# Side-chain changes in a minibinder against an AbiEi antitoxin domain protein

The target is a transcriptional regulator from Pseudomonadota that contains an AbiEi antitoxin N-terminal domain.

Target sequence: MPEGAGFDQLDMVFQGLASLSPRKLMALLSNCRKVKVIRLFFVFADRHGHAWLKHLDKSKLDFGKGDRQLVKGGKIHPTYRITVPTEFVTMGQGSDDA

The site is a largely helical surface near the start of the chain, mixing nonpolar side chains with polar and basic ones. The binder is a helical miniprotein of 92 residues.

Starting design: MSEENIELMLRIFELEVGDKDIGKAMLFPYLAPYKDGNPEDMVKDLKEMFKPFGLNSKSFDKFLKELVDARNDPEKLRKVLEKYLKEVEKSQ

All structures and binding effects here are model predictions, and experiments might show otherwise. Each trial modifies the reference, meaning the best design so far. Residues belong to the binder unless marked as the target's.

## Trial 1: I to V at position 6, F to Y at 28, D to N at 36, R to W at 71

I6 touches target Q9, and F28 fills a hydrophobic pocket of target L10, F14, V37, L40, F41 and F44. D36 and R71 form salt bridges with target K36 and E3, respectively.

The predicted effect on affinity is strongly detrimental, so the starting design remains the reference. The binder shifts, Y28 lies outside the pocket against target Q9 and V13, and the other new residues make no lasting contact. Any of these losses could contribute.

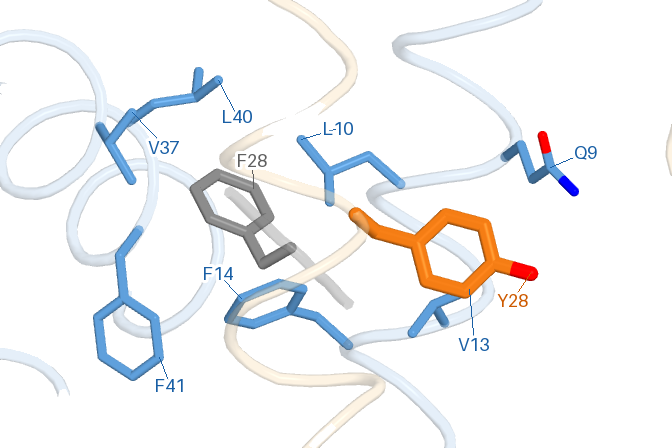
F to Y at position 28 near target Q9, L10, V13 and F14, with the old side chain gray, the new one orange and target residues blue. Each close-up shows one of several predicted models, with close polar atoms joined by dashes; the description keeps to bonds found in a majority of the models.

## Trial 2: I to M at position 6, D to N at 21, K to I at 35, K to R at 65

I6 touches target Q9, and K35 target E3. D21 lies against target L17, S19 and L20, hydrogen bonding to the backbone of the last two. K65 has no steady partner.

Under these changes, predicted affinity moves upward, and all are carried forward. M6 still touches target Q9, N21 keeps the bond to target S19, and R65 remains free. I35 meets target V37, a plausible hydrophobic gain, though its share is not isolated.

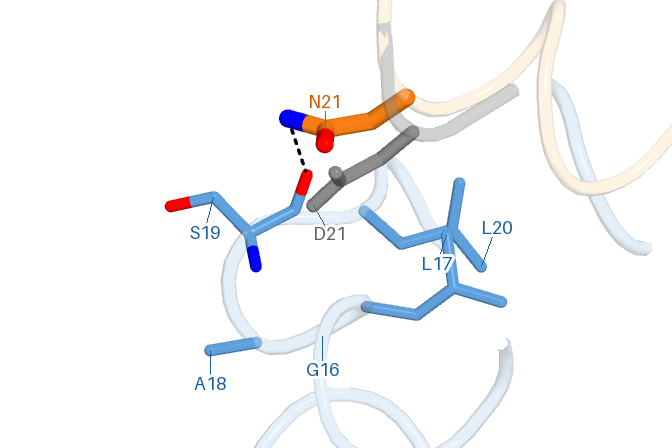
D to N at position 21 beside target L17, S19 and L20.

## Trial 3: P to L at position 33

P33, in the second helix, rests against target F7 and L40.

Computationally, this binder binds more favorably than the reference and replaces it. L33 touches target V37, while K24, A25 and L27 gain contacts with target G16, L17 and V13, respectively, and some others lapse. Leucine restores the backbone NH that proline lacks, which may let the helix settle better.

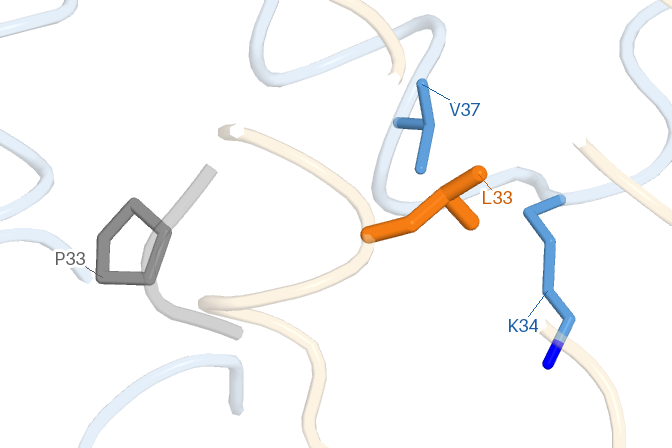
P to L at position 33 near target K34 and V37, with the old binder laid onto the new pose.

## Trial 4: L to M at position 31, D to R at 41

L31 touches target Q9 and L10, and D41 forms a salt bridge with target K34.

Essentially no effect on affinity is expected, and the reference stays. M31 keeps the same partners, while R41 loses the bridge, which therefore seems dispensable.

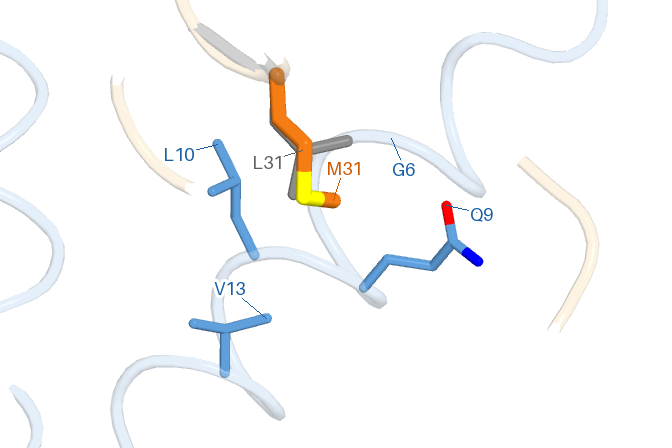
L to M at position 31 beside target Q9 and L10.

## Trial 5: P to L at position 29, F to Y at 50

Both P29 and F50 lean on target L28.

With this pair, modelled affinity rises, giving a new reference. Y50 keeps its partner, L29 covers target L28 and L29, and K24 gains a hydrogen bond to the backbone of target G16. Replacing another helical proline with a larger nonpolar residue is a likely explanation, although the changes are not separated.

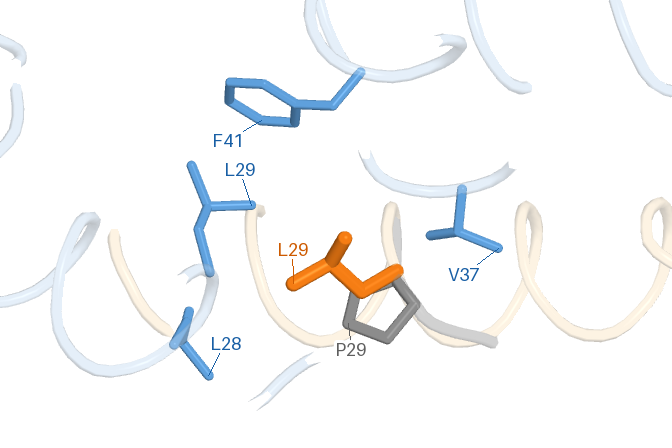
P to L at position 29 near target L28, L29, V37 and F41.

## Trial 6: F to Y at position 28

F28 sits among target L10, F14, F41 and F44.

This binder is computed to bind far less favorably than the reference and is set aside. Y28 keeps target L10 but leaves the aromatic residues and hydrogen bonds to target Q9. A hydroxyl is costly to bury without a partner, which probably makes the ring's seating less reliable.

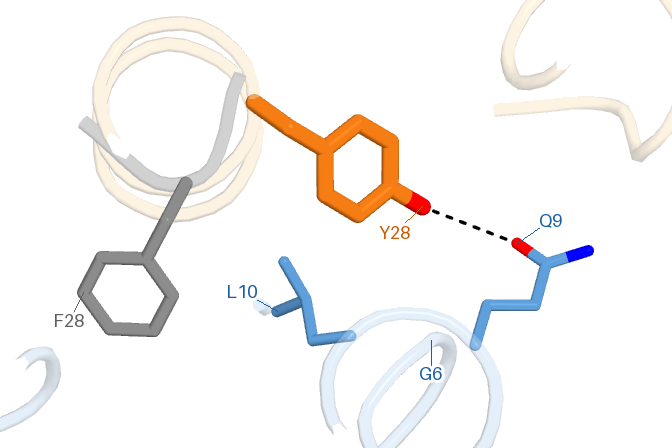
F to Y at position 28 near target G6, Q9 and L10, with the old binder laid onto the new pose.

## Trial 7: Y to E at position 34, Y to M at 50

Y34 has no steady target contact, and Y50 touches target L28.

The expected effect on affinity is negligible, so neither change is kept. Neither new residue engages the target, suggesting that the ring at position 50 adds little.

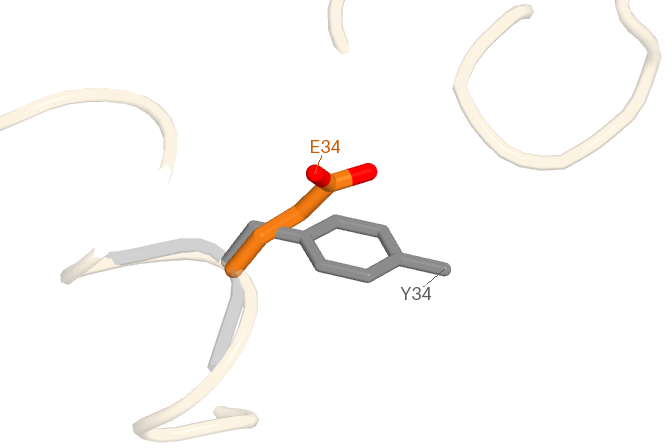
Y to E at position 34, with no target residue close enough to draw.

## Trial 8: S to D at position 2

S2 only grazes target Q9.

Under this change, predicted affinity hardly moves, and the reference stands. D2 has no lasting partner, as suits a peripheral position.

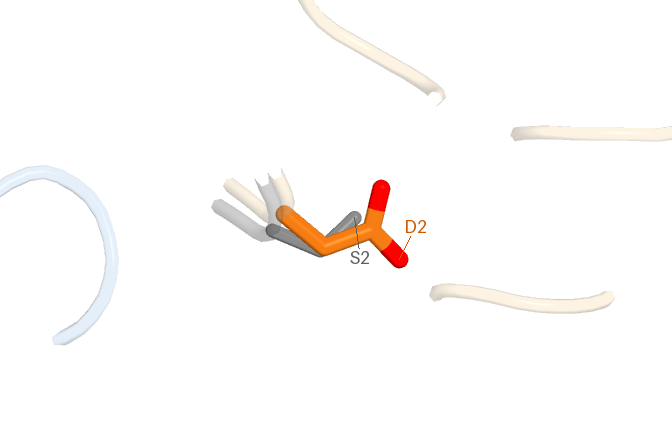
S to D at position 2, with no target residue near enough to show.

## Trial 9: I to W at position 35, M to L at 49

In the current reference, I35 nestles among target G6, F7, L10 and L70. M49 touches target C32.

Computationally, this binder compares very unfavorably with the reference and is dropped. W35 touches target F7, L70 and V71 and hydrogen bonds to the backbone of target A5, but gives up target G6 and L10. L49 reaches target L28 and C32. Tryptophan may be too bulky here, especially as nearby D36 and N38 lose contacts, but L49 cannot be cleared.

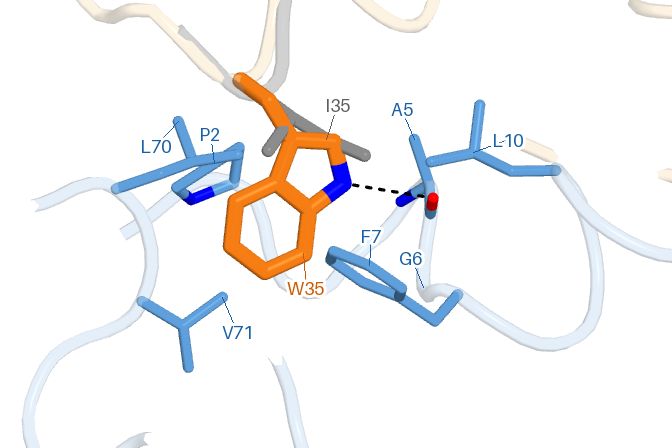
I to W at position 35 among target A5, F7, L10, L70 and V71.

## Trial 10: L to V at position 27, L to F at 29

L27 touches target V13, and L29 lies on target L28 and L29.

No appreciable effect on affinity is predicted, and the reference is retained. F29 extends to target V37 and F41, while the shorter V27 loses contact. Gain and loss may cancel, or both may be minor.

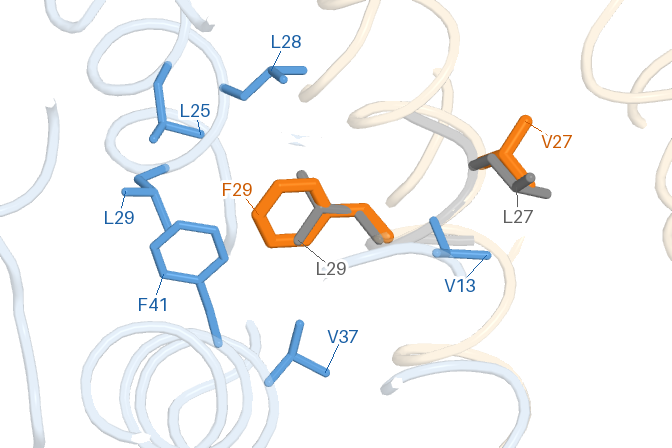
L to F at position 29 and L to V at 27, near target V13, L28, L29, V37 and F41.

## Trial 11: N to D at position 21, Y to M at 50

N21 touches target S19 and L20, hydrogen bonding to the backbone of the former. Y50 touches target L28.

With these changes, computed affinity stays about level, so the reference holds. D21 keeps its neighbors without the bond, and M50 loses contact. This suggests that positions 21 and 50 did not drive the earlier gains.

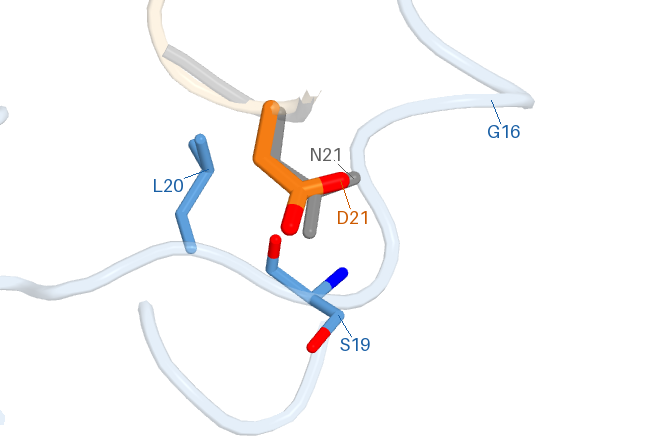
N to D at position 21 beside target G16, S19 and L20.

## Trial 12: L to M at position 31, N to T at 38

L31 rests on target L10, and N38 on target K34.

In the model, this binder binds comparably to the reference, which stays. M31 touches target Q9 and L10, while T38 just brushes target K34. Both positions appear to allow modest substitutions.

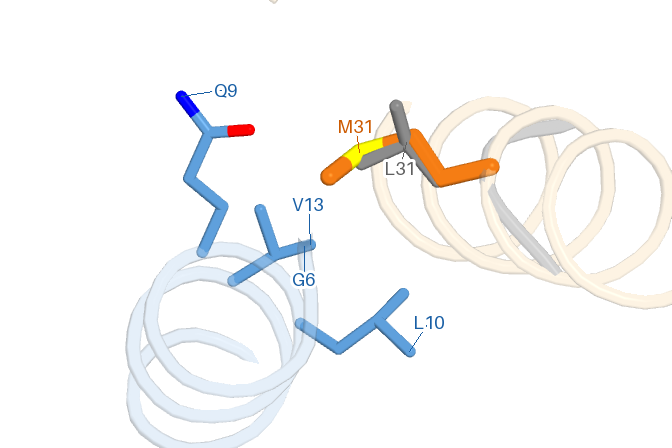
L to M at position 31 near target G6, Q9, L10 and V13.

## Trial 13: K to R at position 24, L to A at 31

K24 touches target L17 and hydrogen bonds to the backbone of target G16. L31 touches target L10.

The predicted effect on affinity is negligible, and neither change is adopted. R24 lies along target V13, G16 and L17 without the bond, and A31 scarcely reaches target A5 and L10. Position 31 apparently needs little bulk, unless R24 compensates.

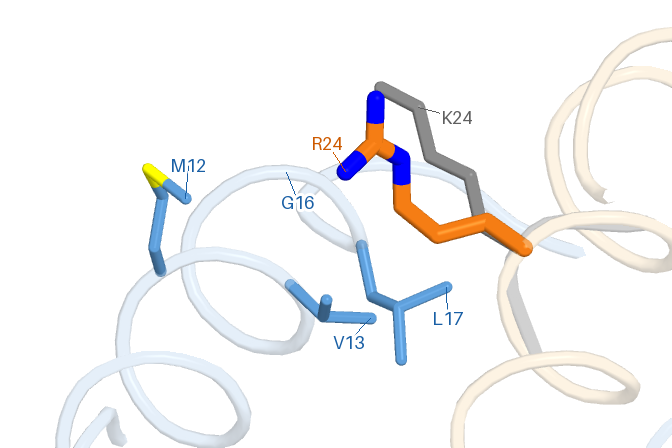
K to R at position 24 beside target V13, G16 and L17.

## Trial 14: L to E at positions 27 and 29, L to Y at 31, M to Y at 49

L27 touches target V13, L29 target L28 and L29, L31 target L10, and M49 target C32.

Under these changes, predicted affinity falls sharply, and the reference is unchanged. E27 loses contact and E29 keeps only target L28. Y31 stays on target L10, while Y49 adds target N31. Placing carboxylates against a nonpolar surface is a likely cost, though the tyrosines may share responsibility.

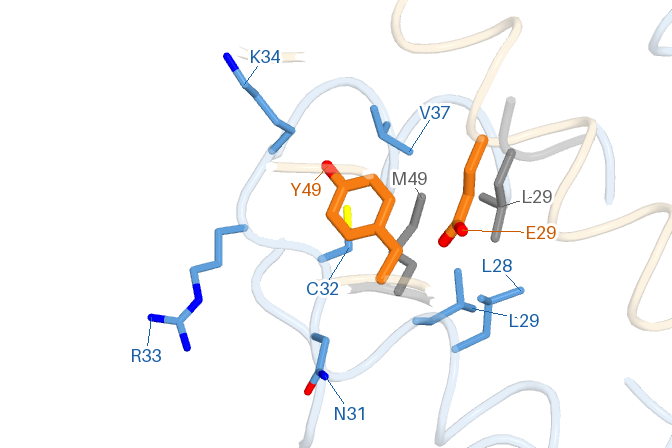
M to Y at position 49 and L to E at 29, near target L28, L29, N31 and C32.

## Trial 15: I to V at position 22

I22 lies against target K24.

Computationally, this binder performs much like the reference, which is kept. V22 holds the same contact, so the extra carbon of isoleucine seems unnecessary.

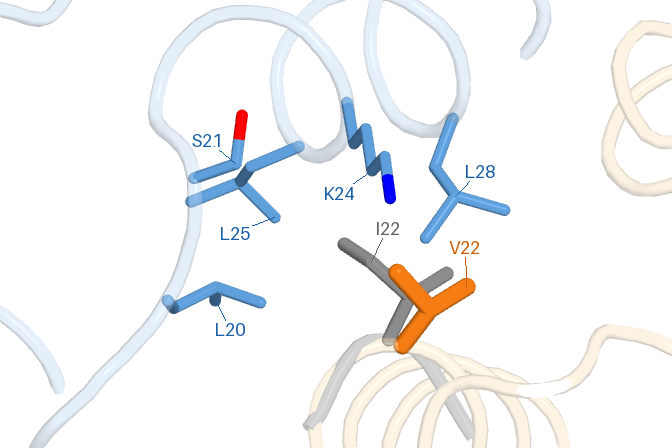
I to V at position 22 near target L20, K24 and L28.

## Trial 16: M to E at position 6, F to Y at 28

M6 touches target Q9, and F28 sits among target L10, F14, F41 and F44.

Little effect on affinity is expected, so the reference remains. This time Y28 stays in the pocket, and E6 hydrogen bonds to target Q9. Glutamate might claim the partner that drew tyrosine away in trial 6, but the contacts do not settle this. Tyrosine can evidently fit in some backgrounds.

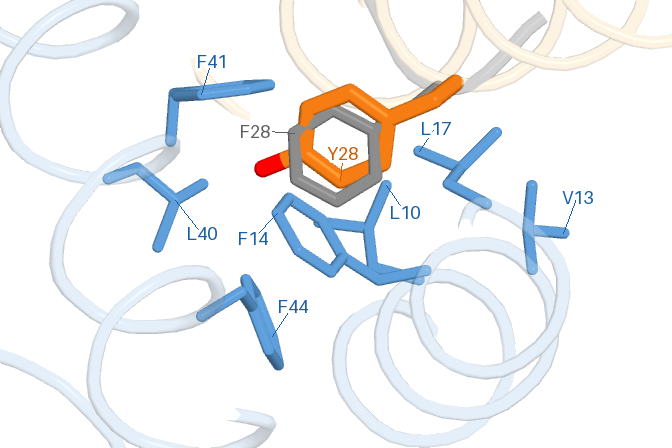
F to Y at position 28 among target L10, F14, F41 and F44.

## What this target wants from a binder

The best design comes from trial 5 and is predicted to bind far better than the start, with a confidently modelled interface. It carries M6, N21, L29, L33, I35, Y50 and R65.

Final design: MSEENMELMLRIFELEVGDKNIGKAMLFLYLALYIDGNPEDMVKDLKEMYKPFGLNSKSFDKFLRELVDARNDPEKLRKVLEKYLKEVEKSQ

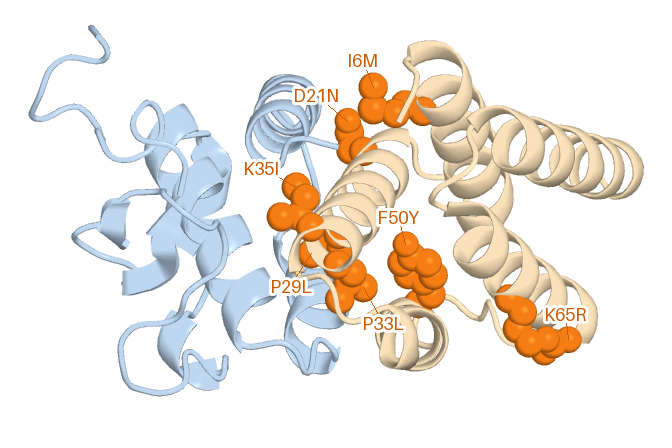
The whole final complex, with the target pale blue, the binder pale orange and side chains that differ from the start as orange spheres.

The predictions favor a hydrophobic face on the binder's second helix. Phenylalanine at position 28 is the most dependable occupant of the pocket formed by target L10, F14, F41 and F44. Leucine is preferred to proline at 33, beside target V37, and probably at 29, beside target L28 and L29, where phenylalanine also appears acceptable. Isoleucine suits position 35, against target G6, F7, L10 and L70.

Around this core, D19 pairs with target K24, D36 with target K36, and D41 and D45 with target K34, although the D41 bridge seems optional. Positions 2, 21, 22, 24, 31, 34, 38 and 50 tolerate some variation.

The predictions argue for caution with tyrosine at 28, which is costly alone and neutral only alongside E6. They also suggest avoiding tryptophan at 35 and acidic residues at 27 and 29, with less certainty because those changes came with others.